# Substitutions in a minibinder against MliC

The target is MliC, the membrane-bound lysozyme inhibitor of c-type lysozyme, from Flavobacteriaceae.

Target sequence: MRIVSFILFVGLLHSCCTTKEKMTNDFTSGTIVHSTDENDCAYTIKVSNTENVLYLDPINLENMYMKDGLKVQFQYKSLKMKNRCNKANPISLTKMTKE

Starting binder sequence: PKVLEPKEFEFSDGTTNYTVSIKSAILDDNILSFKIAVTYVEDGEEVTKNSRGKMDVESESLSEFKIDGNKMGYVLAAFEAIDILDEEALPLLQ

A model of the two together, with the target as the first chain:
Amino acid sequence: MRIVSFILFVGLLHSCCTTKEKMTNDFTSGTIVHSTDENDCAYTIKVSNTENVLYLDPINLENMYMKDGLKVQFQYKSLKMKNRCNKANPISLTKMTKE
Amino acid sequence: PKVLEPKEFEFSDGTTNYTVSIKSAILDDNILSFKIAVTYVEDGEEVTKNSRGKMDVESESLSEFKIDGNKMGYVLAAFEAIDILDEEALPLLQ
């Protein structure tokens, strides 16, 4: 008259789901796009290798990068502000280099 | 409308030191109107760049935003000031 408890100790203490968000400061690749359309931003970055075409509006793009077709690698923050042009979401660059 | 006190702080991007001055900040309802001046030395000359705008303090959304220049460290310094203003203004909405 006693219930024998089965205690199965499984070592489930493998902590570590490091599948949390990837490092937010990885470099992104893109191409500088110049437009003369009055409804567009003069310079945007077309992000490489995306399922859908993605354009970013870098509000702090320095003059040395203002060349149509220039390949770049960059880090950035998305900005909470009204888009300055319809196609491109505004960003602030934190780092950029020519590819 | 509530007038937040001017303040000044230093910011570094690792290469350049910036003196960031929040020249004015006026909170009316949820909307903070601000003016920021950032001063640094470039090529031996003192340079001051200005930014201004409005921020909805609850959503952190910027409007009427204007920034005088595009140097990466200056823009980062200006946004540091905007973050400080948001933190200071939010409790005042009560």

All structures and outcomes here come from computation, and none has been measured in the laboratory.

## The binder helix and the contact with target Lys80

The binder with p.Val75Pro is predicted to bind less avidly than the starting design, which serves as the reference until a mutant improves on it. Val75 lies in the binder's helix and rests against target Ile59 and Asn60. With proline there, the binder cannot be placed reliably on the target. Proline lacks the backbone amide hydrogen that a helix uses for hydrogen bonding, so it probably distorts this part of the binding surface.

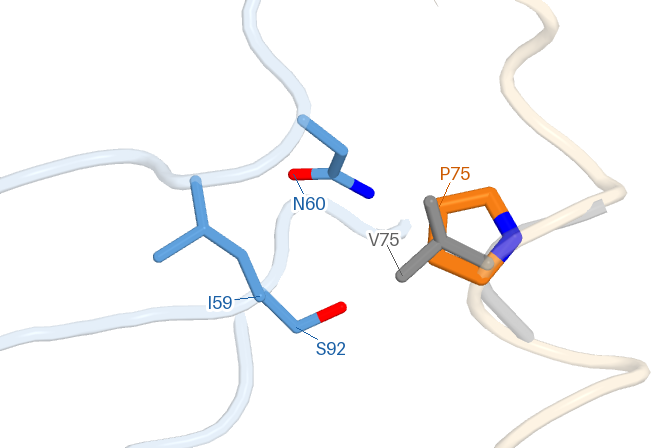
The p.Val75Pro mutant is laid onto the reference pose near target Ile59, Asn60 and Ser92, with the old side chain in gray, the new one in orange and target residues in blue. The close-ups each come from a single predicted structure, whose polar contacts are dashed; some don't hold up in repeat predictions, and the text doesn't count them.

Adding p.Glu60Trp to the binder is expected to make binding weaker. Glu60, in a binder loop, forms a salt bridge with target Lys80, whereas the mutant has no dependable binding pose. Tryptophan both removes the charge and adds a bulky ring, and this mutant alone cannot separate the two effects.

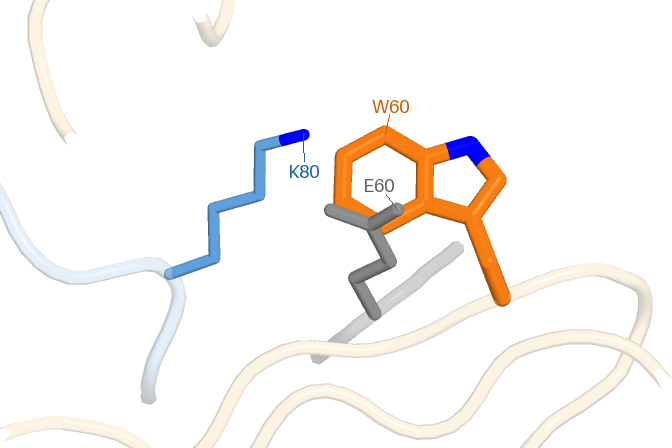
The p.Glu60Trp mutant is laid onto the reference pose beside target Lys80.

With p.Leu76Phe, the modelled interaction is undermined. Leu76 of the binder helix sits against target Thr94, and the position of the binder becomes uncertain once it is replaced. Both side chains are hydrophobic, which suggests that the larger, more rigid ring is the wrong shape for this spot. The starting design remains the reference.

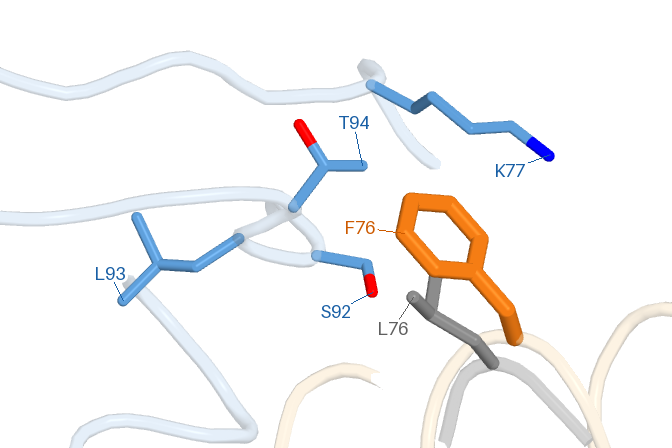
The p.Leu76Phe mutant is laid onto the reference pose near target Lys77, Ser92, Leu93 and Thr94.

Should the binder carry p.Asp86Ala, its predicted affinity rises. Neither aspartate nor alanine at this helix position keeps a consistent contact with the target, although elsewhere binder Ser59 gains a backbone hydrogen bond to target Lys80. Alanine favors helices more than aspartate does and may steady the binder, but no direct contact at this position explains the gain. This mutant becomes the reference.

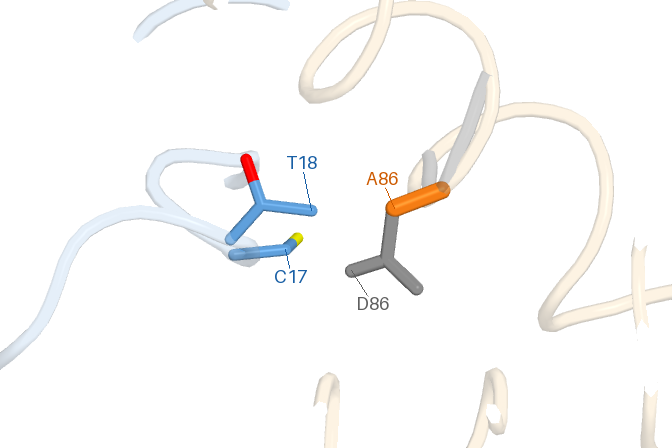
The site of p.Asp86Ala is shown with target Cys17 and Thr18, with the previous binder laid onto the new pose.

## The binder loop at positions 60 to 62 and the adjoining strand

On this prediction, p.Ser61Phe makes binding much stronger. Ser61 of the binder loop only grazes target Lys80, whereas phenylalanine lies against target Lys80, Met81 and Lys82. Methionine and the long hydrocarbon stems of lysines offer nonpolar surface, which a ring can plausibly cover far better than a small hydroxyl group can.

Other contacts change too. Binder Phe65 now meets target Ile59 and binder Asn70 forms a hydrogen bond with target Asn63, while the bond from binder Ser59 to target Lys80 disappears. The substitution joins p.Asp86Ala in the reference.

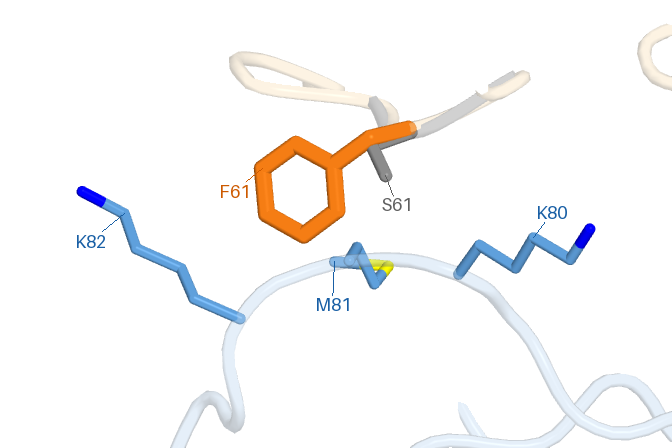
The p.Ser61Phe substitution is shown with target Lys80, Met81 and Lys82.

The binder with p.Phe61Ala is predicted to bind far less avidly than the reference. Alanine gives up the packing along target Lys80 to Lys82 and keeps only a marginal contact with Lys80. The binder also loses the Glu60 salt bridge, the contact of Phe65 with target Ile59, and the bond from Asn70 to target Asn63. Serine and alanine both fare poorly against phenylalanine, which suggests that the ring itself anchors the loop and helps seat the rest of the interface. Phe61 is retained.

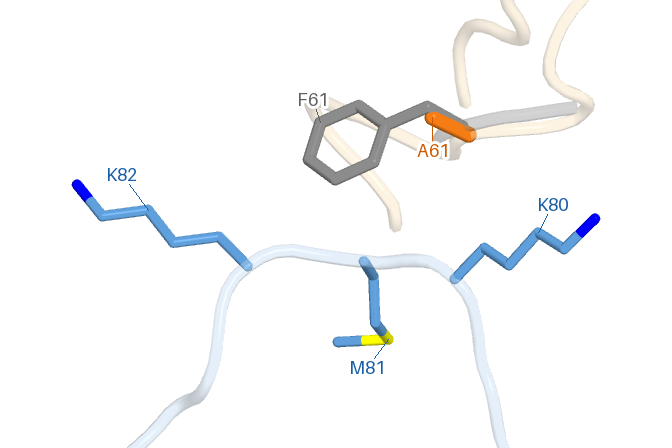
The p.Phe61Ala substitution is shown with target Lys80, Met81 and Lys82.

Introducing p.Phe65Tyr is expected to weaken binding. Phe65, on a binder strand, leans on target Ile59, but tyrosine hardly reaches that residue. Binder Leu62 picks up a contact with target Met81, and the salt bridge between binder Glu60 and target Lys80 is lost. The added hydroxyl may be hard to accommodate at a nonpolar contact, drawing the ring away from the isoleucine.

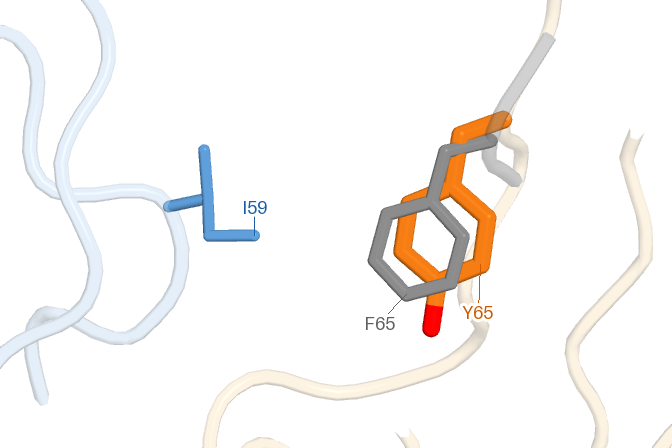
The p.Phe65Tyr substitution is shown beside target Ile59.

With p.Glu60Met, the computed strength of the interaction is essentially undisturbed. The salt bridge to target Lys80 gives way to packing between the methionine and target Cys17, and the binder shifts on the target. Either the new contact compensates for the old one or the salt bridge contributes little. Since tryptophan also removes the charge, its earlier penalty may reflect bulk, or a binder that still lacked Phe61. The reference keeps Glu60.

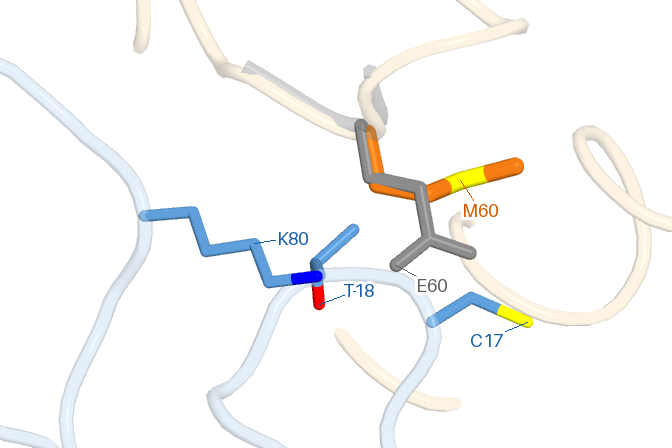
The site of p.Glu60Met is shown with target Cys17, Thr18 and Lys80, with the previous binder laid onto the new pose.

## The surface around target Ile59

If the binder carries p.Asn70Asp, its predicted affinity falls sharply. Asn70, in a binder loop, fits against target Asn60 and Leu61 and forms hydrogen bonds with the backbone of target Leu61 and with target Asn63. Aspartate only skims this stretch of the target. Elsewhere, binder Leu62 gains a contact with target Met81 and binder Glu60 loses its salt bridge.

Aspartate is nearly the same shape as asparagine, but its side chain cannot donate a hydrogen bond, and it brings a negative charge close to target Glu62. Either difference could account for the loss, and Asn70 stays.

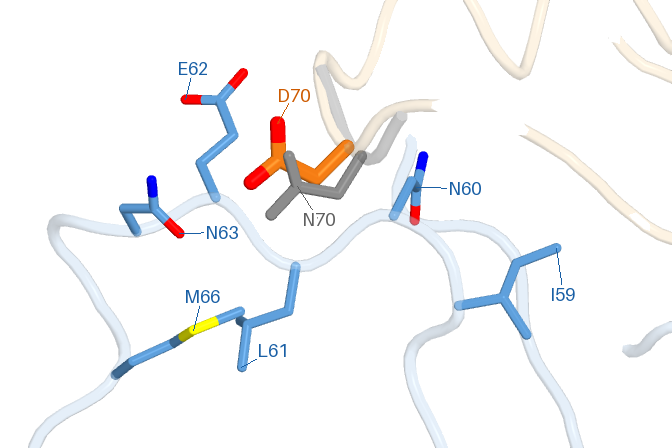
The p.Asn70Asp substitution is shown with target Ile59, Asn60, Leu61, Glu62, Asn63 and Met66.

As modelled, p.Phe79Leu makes binding stronger. Phe79 of the binder helix contacts target Ile59 and target Leu79, and the new leucine keeps only the latter contact. At the same time, binder Met72 gains a backbone hydrogen bond to target Asn60 and a contact with target Thr94. A smaller hydrophobic side chain appears to let the helix settle more favorably, so the benefit may arise some distance from the substitution. This mutant becomes the reference.

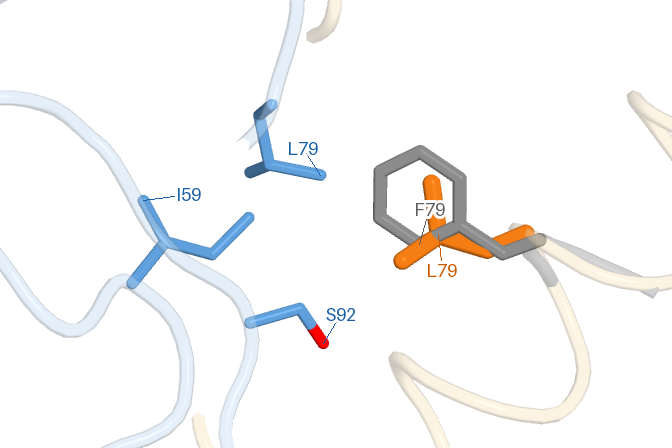
The binder's p.Phe79Leu substitution is shown with target Ile59, Leu79 and Ser92.

The binder with p.Ile67Val is predicted to bind about as avidly as the reference. Ile67, on the same binder strand as Phe65, only brushes target Ile59, and the shorter valine has no persistent contact with the target. So light a contact seems to be dispensable. The substitution is not carried forward.

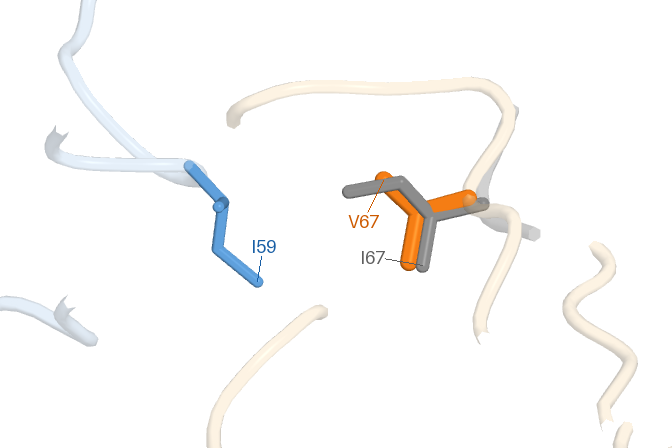
The p.Ile67Val substitution is shown beside target Ile59.

Adding p.Val75Ala is expected to make binding much weaker. Valine in the binder helix touches both target Ile59 and Asn60, while alanine reaches only Asn60. Binder Asn70 also stops packing against target Leu61. Because alanine suits a helix well, the likely cause is the missing hydrophobic bulk against target Ile59. Together with the proline mutant, this suggests that the position needs both a regular helical backbone and a side chain that fills the space.

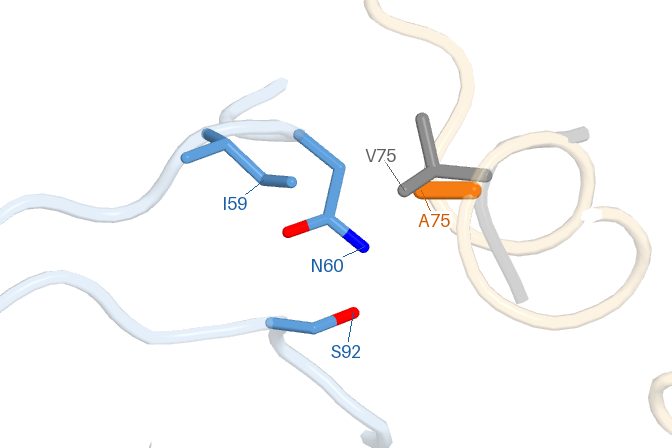
The p.Val75Ala substitution is shown with target Ile59, Asn60 and Ser92.

## Binder loops outside and within the interface

With p.Asn30Asp, the predicted interaction is much the same. This binder loop position makes no lasting contact with the target as either residue, and the reference keeps asparagine. The same chemical exchange is very costly at binder position 70, which illustrates how much the effect of a substitution depends on its surroundings.

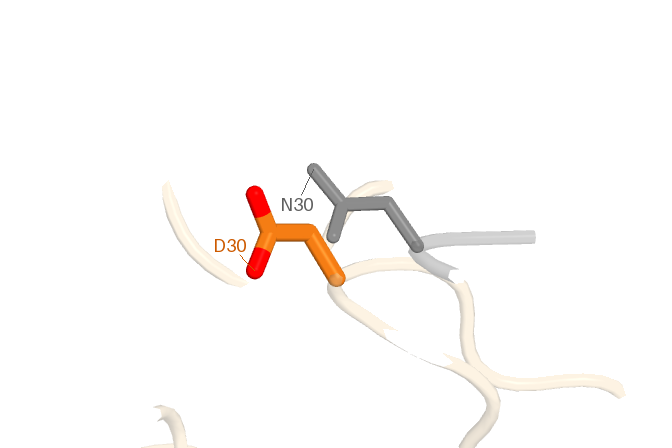
The p.Asn30Asp substitution is shown with no target residue close enough to be drawn.

Should the binder carry p.Leu62Trp, its computed affinity drops steeply. Binder Leu62 forms a hydrogen bond with target Lys80, backbone to backbone. Tryptophan preserves that bond and adds packing against target Met81. However, binder Met72 loses its backbone bond to target Asn60, and binder Leu79 parts from target Leu79. The large ring may gain its local contact at the cost of unseating the helix, so Leu62 is retained.

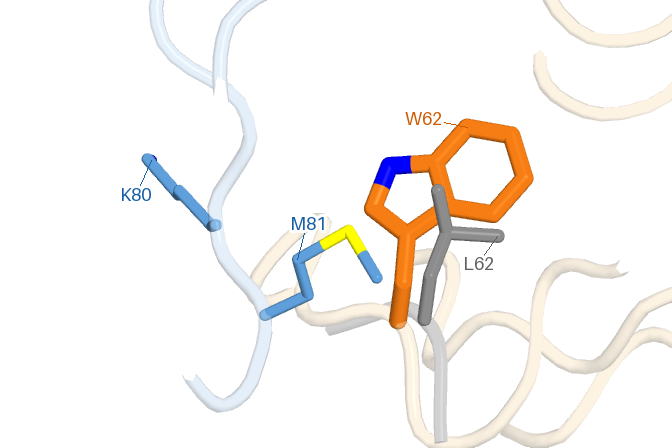
The p.Leu62Trp substitution is shown with target Lys80 and Met81.

On this prediction, p.Phe61Tyr makes binding no different. Tyrosine in the binder loop still lies against target Lys80 and Met81, and it trades packing against target Lys82 for a hydrogen bond to that residue's backbone. The aromatic ring therefore seems to be the important feature. The hydroxyl finds a partner here, whereas none is evident at binder position 65. The reference keeps phenylalanine.

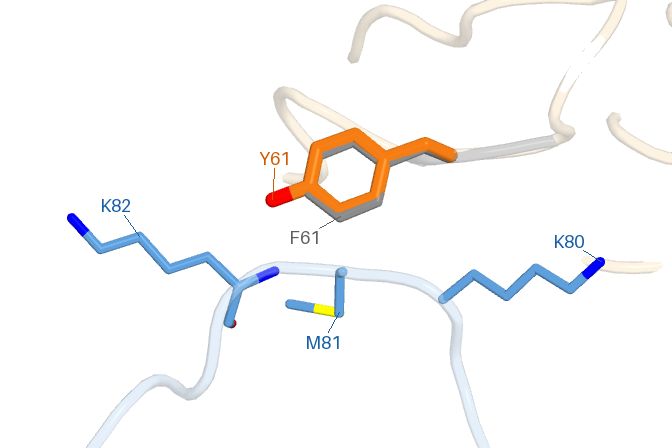
The p.Phe61Tyr substitution is shown with target Lys80, Met81 and Lys82.

The binder with p.Glu60Lys is expected to bind about as avidly as the reference. The salt bridge from this loop position to target Lys80 is reduced to a glancing contact, and binder Phe65 no longer packs against target Ile59. Tolerance of a reversed charge, alongside the methionine result, suggests that the salt bridge matters little once Phe61 is present. The reference is unchanged.

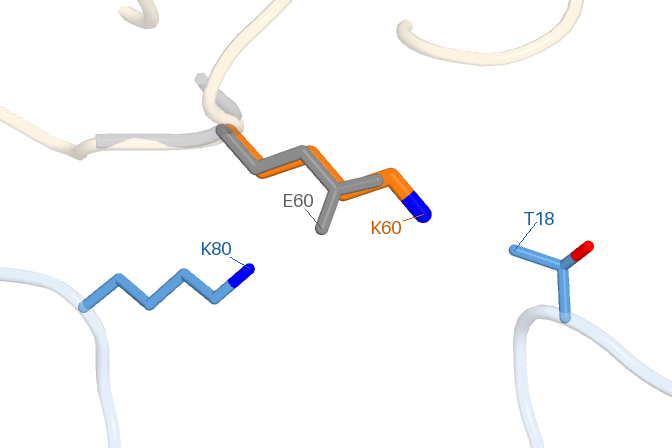
The site of p.Glu60Lys is shown with target Thr18 and Lys80, with the previous binder laid onto the new pose.

## The whole interface

The best design combines p.Ser61Phe, p.Phe79Leu and p.Asp86Ala. It is predicted to bind far better than the starting design, and its interface is modelled with confidence.

Final binder sequence: PKVLEPKEFEFSDGTTNYTVSIKSAILDDNILSFKIAVTYVEDGEEVTKNSRGKMDVESEFLSEFKIDGNKMGYVLAALEAIDILAEEALPLLQ

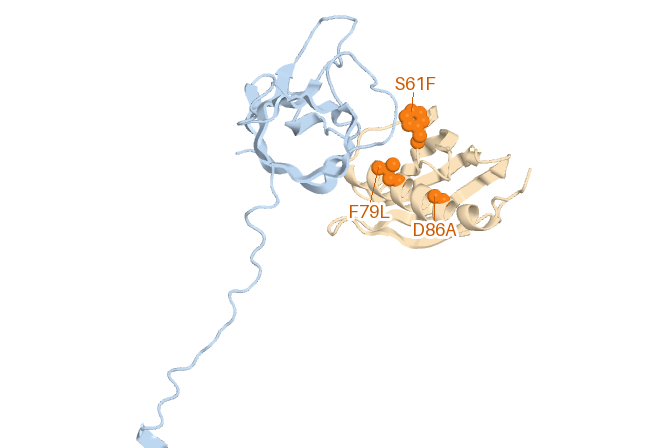
The final complex is shown with the target in pale blue, the binder in pale orange and the side chains that differ from the start as orange spheres.

The predictions favor a binder that holds two target loops at once. Along target Lys80 to Lys82, they favor an aromatic ring, phenylalanine or tyrosine, at binder position 61, next to the backbone hydrogen bond made by binder Leu62. Along target Ile59 to Asn63, they favor the neutral, hydrogen-bonding amide of binder Asn70, the compact hydrophobic bulk of binder Val75, and phenylalanine over tyrosine at binder position 65.

On the binder helix, leucine is preferred to phenylalanine at positions 76 and 79, which face target Thr94 and target Leu79, respectively. Binder Met72 links target Asn60 and Glu62 with the target strand from Leu93 to Lys95, although no substitution tests its role. Alanine is preferred to aspartate at binder position 86, probably for an indirect reason. The binder tolerates conservative changes at positions 30 and 67, and methionine or lysine at position 60.

The predictions disfavor small side chains at binder position 61, aspartate at 70, proline or alanine at 75, and tryptophan at 60 or 62. Overall, they favor side chains sized to let the binder's loop and helix engage together, over extra bulk that adds a contact in one place and loosens the fit in another.